# Substitutions in an antibody Fv designed against TraR

The starting design was an antibody Fv that could not be placed reliably on its target, the conjugal transfer protein TraR from Gammaproteobacteria. All structures and binding effects described here were computed, and none has been tested experimentally.

Target sequence: MNEQLKQQLHLQLQQMLESLLAQIAAQTSDVQVVELDQSRLGRLSRIDALQGQQMELETARRKQHQLQVIEGALLRINSDEYGSCFVCGEDIDLNRLMFDPTVTRCINCS

Starting design: VH: QVQLVQSGAEVKKPGSSVKVSCKASGYNIEVSPIHWVRQAPGQGLEWMGWIDPFQGDTQYNEKFKGRVTITADKSTSTAYMELSSLRSEDTAVYYCARIHRGLRYWGQGTTVTVSS VL: DIQMTQSPSSLSASVGDRVTITCKASQNINNLLAWYQQKPGKAPKSLISSASSLRSGVPSRFSGSGSGTDFTLTISSLQPEDFATYFCQQLVSDPFTFGQGTKVEIK

Modelled complex:
Amino acid sequence: MNEQLKQQLHLQLQQMLESLLAQIAAQTSDVQVVELDQSRLGRLSRIDALQGQQMELETARRKQHQLQVIEGALLRINSDEYGSCFVCGEDIDLNRLMFDPTVTRCINCS
Amino acid sequence: QVQLVQSGAEVKKPGSSVKVSCKASGYNIEVSPIHWVRQAPGQGLEWMGWIDPFQGDTQYNEKFKGRVTITADKSTSTAYMELSSLRSEDTAVYYCARIHRGLRYWGQGTTVTVSS
Amino acid sequence: DIQMTQSPSSLSASVGDRVTITCKASQNINNLLAWYQQKPGKAPKSLISSASSLRSGVPSRFSGSGSGTDFTLTISSLQPEDFATYFCQQLVSDPFTFGQGTKVEIK
């Protein structure tokens, strides 16, 4: 993968993260005291404590999952591992990555 | 420089457990899965399982069902493989390896000897 | 489980010989096959991925071919450092099984 494309995907991932964090912030306007201990930006795996206010449990799980997937991709794009299938280690097709930069499995391992 | 450094050799009695560590340096362990492979003396390689260190997802070879547990500690960049109810046939060298178009980066191996 | 069968189990060869090792899968694995070299007391070293893709730093005398169920590792001119055991591995489905190995010995 060339460096310019990698930089473009990196920016896309950052924009996806910022958008998701804004959505989560808007949904927590019904304020419960949020525990901020040791959390870095969006330790949103701890958002489970907020579920008791508004039980759309499935929606909260999807956003926590989306956040984890984006954060994982951001970690990988700063390394040699971006675009490698988690199962077989083969390169993931570039068109799949351009469509969804968070995928971790090639077509043969999906 | 990417390295996988494993814990030292162990001698165990049948029925006990062993926990082998695999510390990643030169990269963040969360960026790719860690596989575990063993090799009995004079024998071939046997795949044991893998972990996604970021999400904690695991898969195990059914042969080891219920006896193998693979974990990871993100804060120390270390993966662990624990094998319980040890038998003499579990005597082997245990390797961790990082997937990248096959098992590209291997730890040095940890010899586990199971004897009475 | 997908069984991987290597042939021969061992062979003796001289420096300069052409060496061919085969690996047969019990079912179609497309090109999702890796080859490894292992010297005594050391971890395996990755040689080839995707059946034919040579790893960076691996000498060009090593080549891989095949797809489906039949695969070949070839060493075009054996060197002293090539005396080792070679393993294939399928990466299509868990358990990600290895062949039993082929030991290449000095004649």

Residues are numbered sequentially along each chain. Binder residues carry the label VH or VL, and all others belong to the target. Each trial modified the running best, initially the starting design.

## Trial 1

VH p.Pro33Tyr + VL p.Leu91Phe put aromatic rings into CDR-H1 and CDR-L3, where neither original residue had an assignable contact. The variant was predicted to bind less tightly than the running best and was dropped. Its placement remained uncertain, leaving no structural explanation.

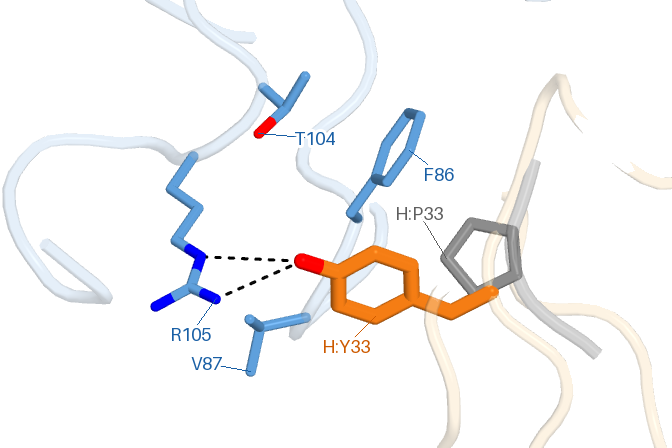
VH p.Pro33Tyr near target Phe86, Val87, Thr104 and Arg105, with the old side chain gray, the new one orange and target residues blue, as in all close-ups. Throughout, dashed lines are the polar contacts of just the one model drawn; the text follows the consensus of the predictions, so the two can differ.

## Trial 2

VH p.Arg101Leu + VH p.Gly102Ala + VL p.Leu32Val made CDR-H3 more hydrophobic and shortened a CDR-L1 side chain. None of these positions had a known partner. The variant was discarded for weaker predicted binding. It too lacked a dependable pose, so the cause was unclear.

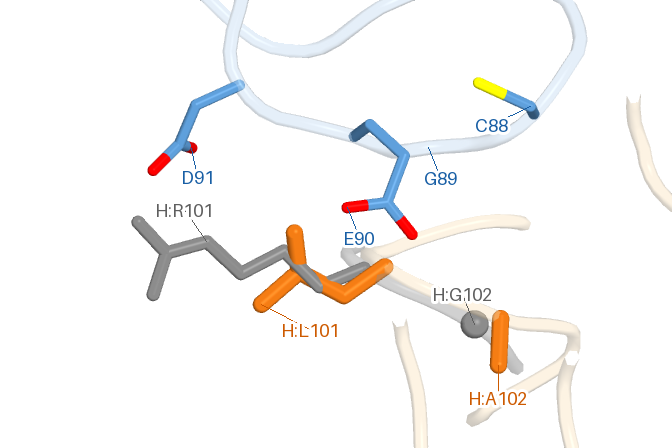
VH p.Arg101Leu + VH p.Gly102Ala near target Cys88, Gly89, Glu90 and Asp91.

## Trial 3

VH p.Ser32Glu + VL p.Ser50Asn replaced serines in CDR-H1 and CDR-L2, neither with defined contacts. With these substitutions, the binder was expected to hold the target more loosely, and they were not kept. No interface emerged to show whether the added acid or the amide was responsible.

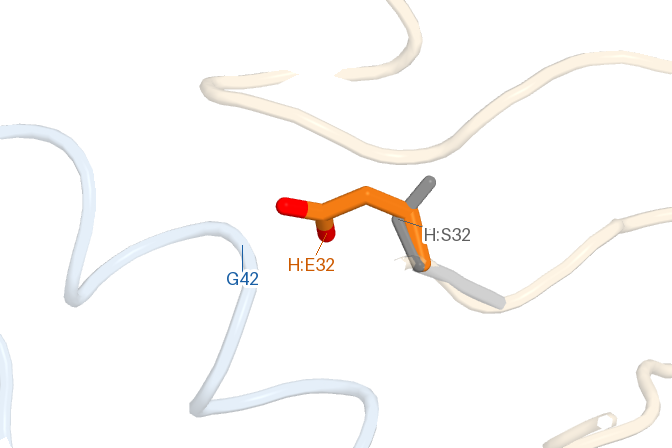
VH p.Ser32Glu near target Gly42, with the old binder superposed on the new pose.

## Trial 4

VH p.Arg98Val + VH p.Arg101Val removed two positive charges from CDR-H3, whose partners were unresolved. The variant was predicted to bind less tightly and was set aside. The charges may have been useful, but the pose was too uncertain to tell.

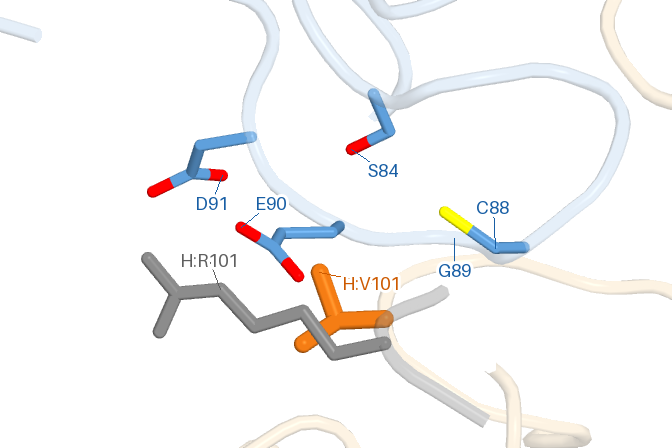
VH p.Arg101Val near target Ser84, Cys88, Gly89, Glu90 and Asp91.

## Trial 5

VH p.Val31Ser + VL p.Leu32Phe introduced a small polar residue in CDR-H1 and a ring in CDR-L1, at positions without established contacts. The pair was dropped, as computed binding worsened. Again, no trustworthy complex was available to explain it.

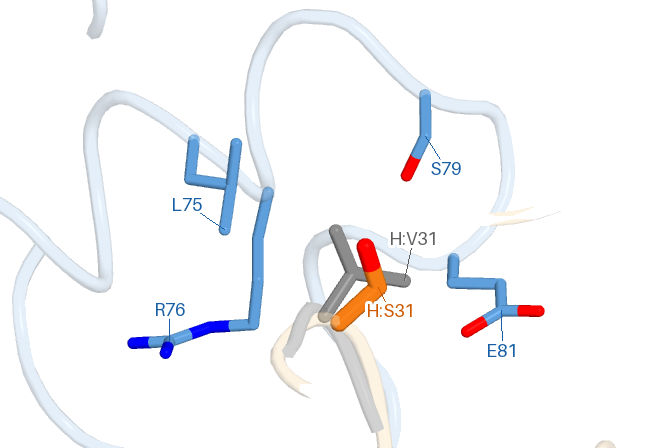
VH p.Val31Ser near target Leu75, Arg76, Ser79 and Glu81.

## Trial 6

VH p.Val31Trp alone enlarged the same CDR-H1 valine, still without a known partner. With tryptophan in place, predicted binding loosened, and valine was retained. The extra aromatic surface did not settle the Fv on the target.

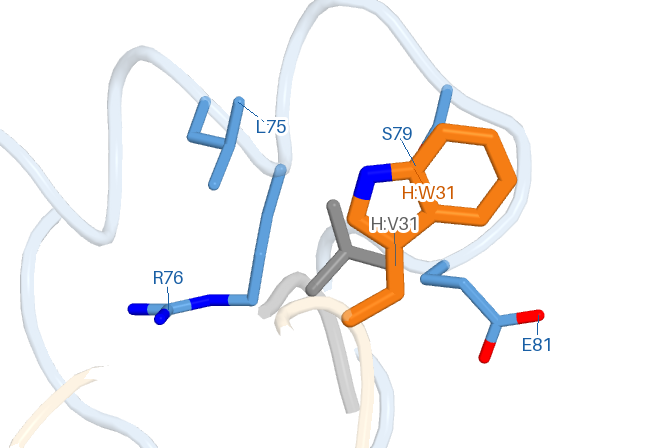
VH p.Val31Trp near target Leu75, Arg76, Ser79 and Glu81.

## Trial 7

VH p.Glu30Leu exchanged a CDR-H1 acid with no assignable contacts for a hydrophobic residue. The variant was predicted to bind more tightly and became the running best. A credible pose appeared, with VH Leu30 resting against Leu75 on a target helix. Leucine probably suited this nonpolar surface better than a carboxylate, which is costly to strip of water.

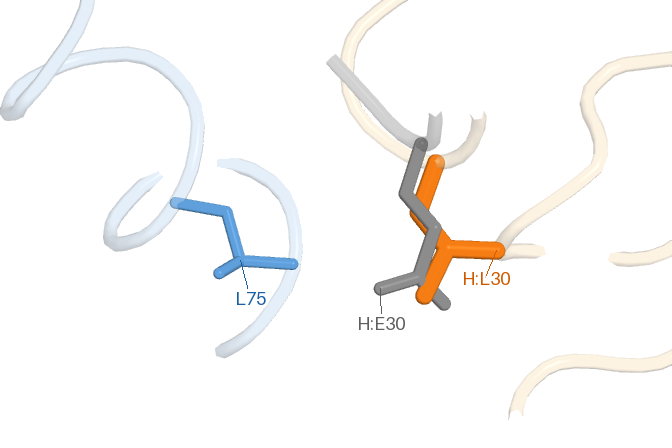
VH p.Glu30Leu beside target Leu75.

## Trial 8

VH p.Val31Trp was tried on the new background, where the valine lay against target Leu75 and Glu81. It was rejected for weaker predicted binding. The pose became unreliable again, suggesting that this version of the interface did not readily accommodate the indole.

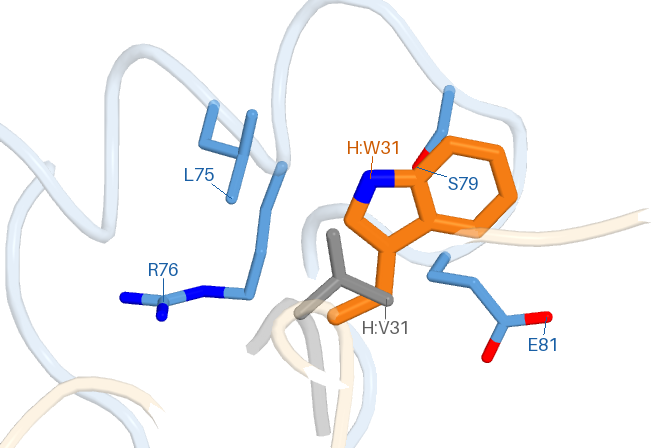
VH p.Val31Trp near target Leu75, Arg76, Ser79 and Glu81.

## Trial 9

VH p.Ser32Asp altered a serine that grazed target Glu81 and Phe86. With aspartate there, the binder was expected to bind more loosely, and the substitution was dropped. No convincing placement survived. Repulsion from Glu81 was a plausible cause, consistent with the glutamate variant of trial 3.

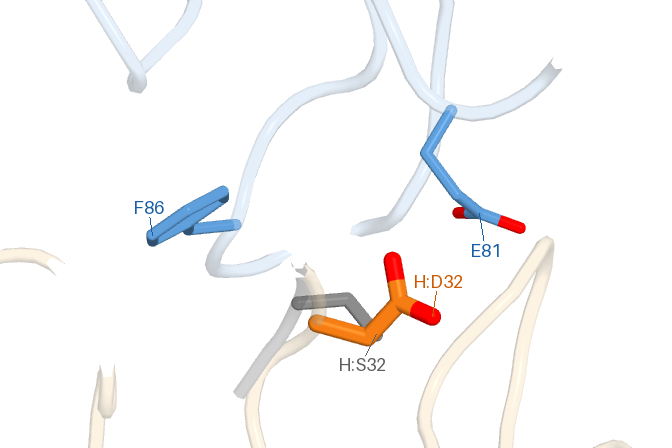
VH p.Ser32Asp near target Glu81 and Phe86, with the variant superposed on the earlier design's pose.

## Trial 10

VH p.Asp52Tyr + VH p.Gly102Ser changed a CDR-H2 aspartate lying against target Phe86 and a CDR-H3 glycine brushing Cys88. The variant was predicted to bind more tightly, and both substitutions were carried forward.

VH Tyr52 kept the Phe86 contact and added a hydrogen bond to Arg76. VH Ser102 hydrogen-bonded to Glu90 and, through both side chain and backbone, to the Gly89 backbone. VL Ser49 also gained a hydrogen bond to Glu90. These polar links probably helped secure the target's helix and loop, although neither substitution was tested alone.

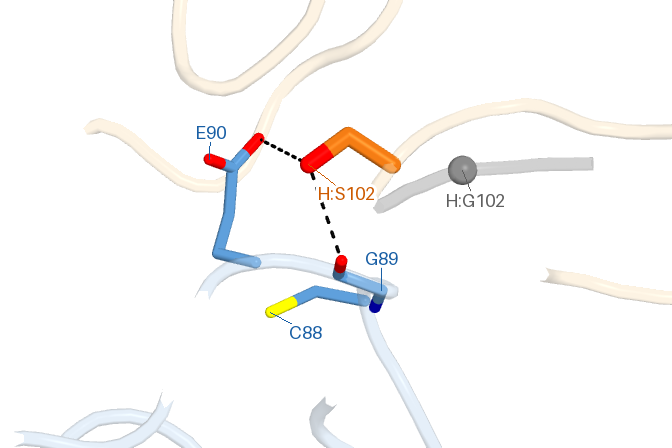
VH p.Gly102Ser near target Cys88, Gly89 and Glu90, with the old binder superposed on the new pose.

## Trial 11

VH p.Tyr52Asp + VH p.Arg104Met + VL p.Ser53Thr removed the tyrosine engaging target Arg76 and Phe86, a CDR-H3 arginine skimming Val87, and a CDR-L2 serine with no persistent contact. Predicted binding showed no clear gain or loss, so the running best stood.

VH Asp52 only brushed Phe86, and the other new residues made no lasting contact. VL Ser49 lost its bond to Glu90, while VH His100 gained one to Glu81, perhaps in compensation. The tyrosine thus appeared dispensable in this setting.

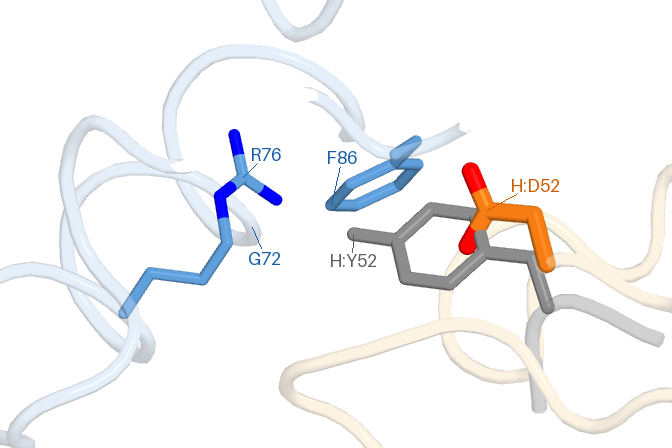
VH p.Tyr52Asp near target Gly72, Arg76 and Phe86.

## Trial 12

VH p.Ser32Arg + VL p.Asn30Tyr + VL p.Ser49Arg replaced, respectively, the serine grazing target Glu81 and Phe86, a CDR-L1 asparagine without a stable partner, and the framework serine bonded to Glu90. With all three in place, predicted binding tightened, and the variant became the running best.

VH Arg32 lay against Glu81 and Phe86 and hydrogen-bonded to the backbones of Glu81, Ser84 and Cys85, as well as the Ser84 side chain. VL Arg49 formed a salt bridge with Glu90, whereas VL Tyr30 found no steady partner. Although VH Leu30 lost its contact with Leu75, the arginines likely complemented this acidic loop and its carbonyls. Their separate contributions were unresolved.

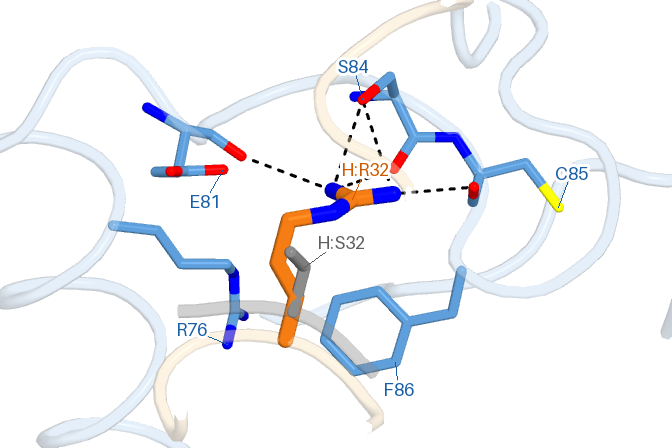
VH p.Ser32Arg near target Arg76, Glu81, Ser84, Cys85 and Phe86.

## Trial 13

VH p.Pro33Arg + VH p.Arg104Lys changed a proline seated against target Phe86 and an arginine in marginal contact with Val87 and Cys88. The variant was predicted to bind far less tightly and was dropped. It could no longer be placed reliably. As in trial 1, a large residue had displaced the proline, which may have shaped CDR-H1, but both trials included another substitution.

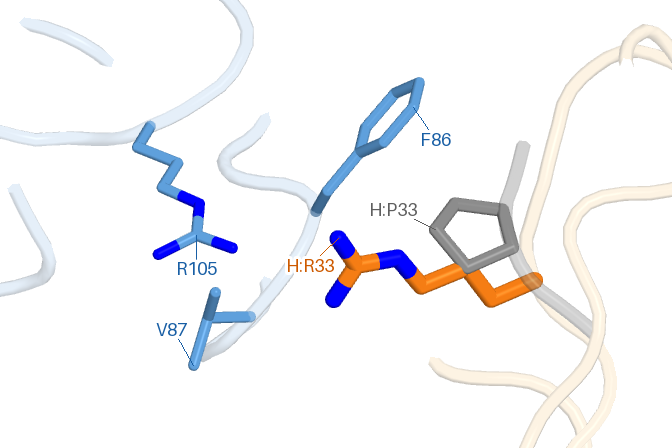
VH p.Pro33Arg near target Phe86, Val87 and Arg105.

## Trial 14

VH p.Tyr52Lys + VH p.Arg101Ile + VL p.Ser50Ala replaced the tyrosine contacting target Arg76 and Phe86, an arginine salt-bridged to Asp80, and a serine just reaching Glu90. The set was discarded, with much weaker predicted binding. No dependable pose remained. Placing lysine near Arg76 and removing the Asp80 salt bridge could each have contributed.

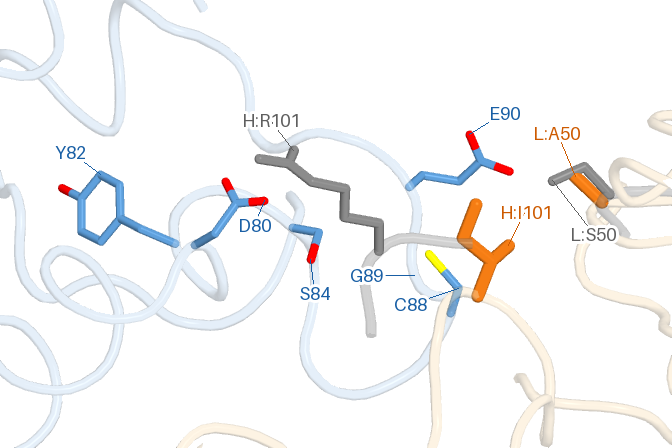
VH p.Arg101Ile + VL p.Ser50Ala near target Asp80, Tyr82, Ser84, Cys88, Gly89 and Glu90, with the variant superposed on the earlier design's pose.

## Trial 15

VH p.Val31Trp + VL p.Pro95Arg altered the valine now touching target Leu75, Arg76 and Glu81, with a backbone hydrogen bond to Arg76, and a CDR-L3 proline lacking steady contacts. With this pair, the binder was predicted to bind far more tightly, and both were adopted.

VH Trp31 kept the valine's contacts, extended to Ser79 and hydrogen-bonded to the Leu75 backbone. VH Leu30 regained Leu75, and VH Phe54 and VH Gln55 met Gln68, while VH Tyr27 lost Glu81. The indole seemed to cover the end of the helix well. Its contrast with trials 6 and 8 may have reflected the anchoring contacts acquired since. VL Arg95 made no lasting contact, but an indirect effect through CDR-L3 could not be excluded.

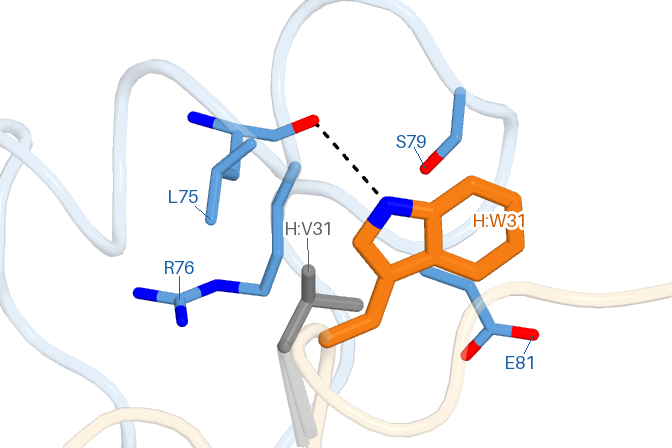
VH p.Val31Trp near target Leu75, Arg76, Ser79 and Glu81.

## Trial 16

VH p.Tyr52Asp + VL p.Arg49Ser restored two starting residues, removing the tyrosine's contacts with target Arg76 and Phe86 and the arginine's salt bridge with Glu90. The variant was predicted to bind far less tightly and was not kept.

The pose shifted. VH Asp52 paired with Arg105, VL Ser49 had no stable partner, and VH Leu30 and VH Trp31 lost some of their contacts around Leu75. Since aspartate had been tolerated in trial 11, the lost Glu90 salt bridge was the likelier cause, although the backgrounds differed.

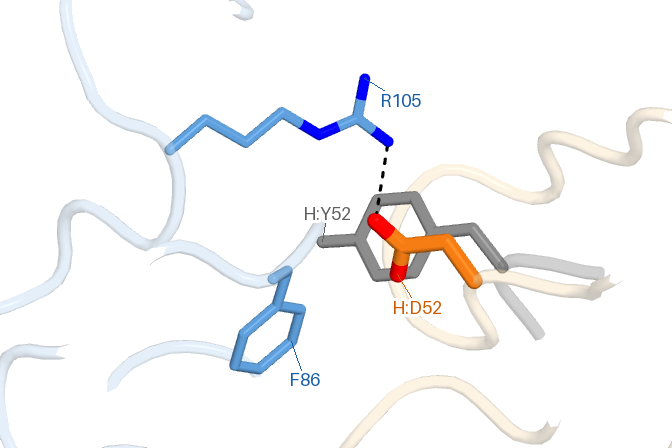
VH p.Tyr52Asp near target Phe86 and Arg105, with the old binder superposed on the new pose.

## Trial 17

VH p.Ile99Val + VL p.Val92Lys changed a CDR-H3 isoleucine skimming target Cys85 through Gly89 and a CDR-L3 valine bonded backbone to backbone with Ser110. The variant offered neither gain nor loss in predicted binding, and the running best was retained.

VH Val99 lost only the light touch on Cys85, and VL Lys92 preserved the Ser110 bond. New contacts elsewhere, including VL Leu32 against Asn108 and Cys109, brought no evident benefit. Both side chains were probably peripheral.

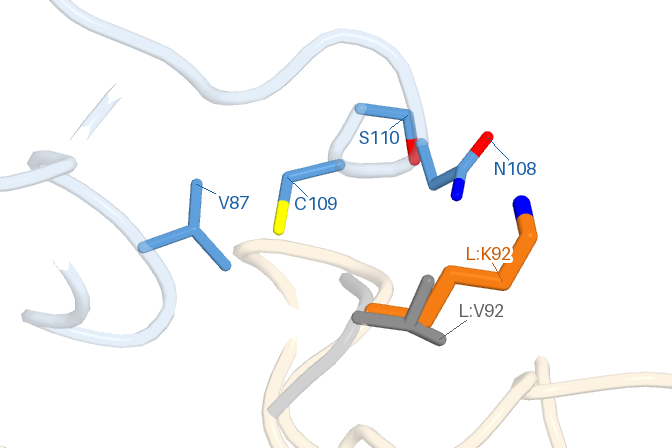
VL p.Val92Lys near target Val87, Asn108, Cys109 and Ser110.

## The final design and what TraR favors

The best design was that of trial 15, with a confidently modeled interface and far stronger predicted binding than the start. It carried VH p.Glu30Leu + p.Val31Trp + p.Ser32Arg + p.Asp52Tyr + p.Gly102Ser and VL p.Asn30Tyr + p.Ser49Arg + p.Pro95Arg.

Final design: VH: QVQLVQSGAEVKKPGSSVKVSCKASGYNILWRPIHWVRQAPGQGLEWMGWIYPFQGDTQYNEKFKGRVTITADKSTSTAYMELSSLRSEDTAVYYCARIHRSLRYWGQGTTVTVSS VL: DIQMTQSPSSLSASVGDRVTITCKASQNIYNLLAWYQQKPGKAPKSLIRSASSLRSGVPSRFSGSGSGTDFTLTISSLQPEDFATYFCQQLVSDRFTFGQGTKVEIK

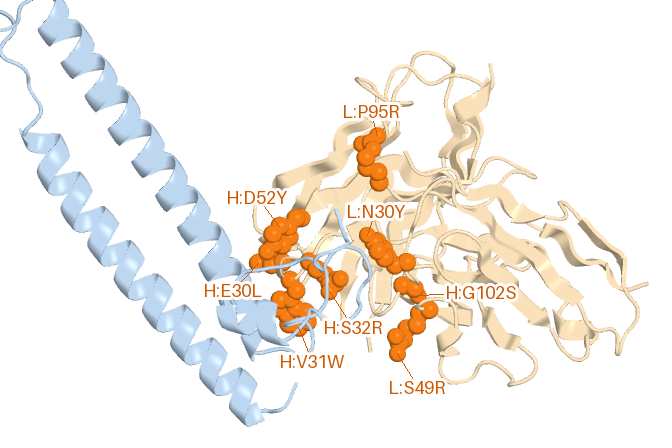
The whole final complex, with the target pale blue, the binder pale orange and side chains differing from the start as orange spheres.

On the target helix, the predictions favored hydrophobic and aromatic cover around Leu75, supplied by VH Leu30, VH Trp31 and VH Phe54. The tryptophan appeared in an improved design only after other contacts were established. Target Phe86 was flanked by compact VH Pro33 and by VH Tyr52, whose hydroxyl could also reach Arg76.

On the target loops, they favored complementary charge: VH Arg32 and VH Arg98 paired with Glu81, VL Arg49 with Glu90, and VL Asp94 with Arg105. VL Ser50 added a hydrogen bond to Glu90, VL Leu32 and VL Leu91 covered Cys88, VL Tyr30 met Asn108, and the CDR-L3 backbone held Ser110.

The clearest things to avoid were acids at VH positions 30 and 32. Large residues at VH 33, hydrophobic replacements of VH Arg98 or VH Arg101, and loss of VL Arg49 also accompanied weaker predicted binding, although each was tested only alongside other substitutions.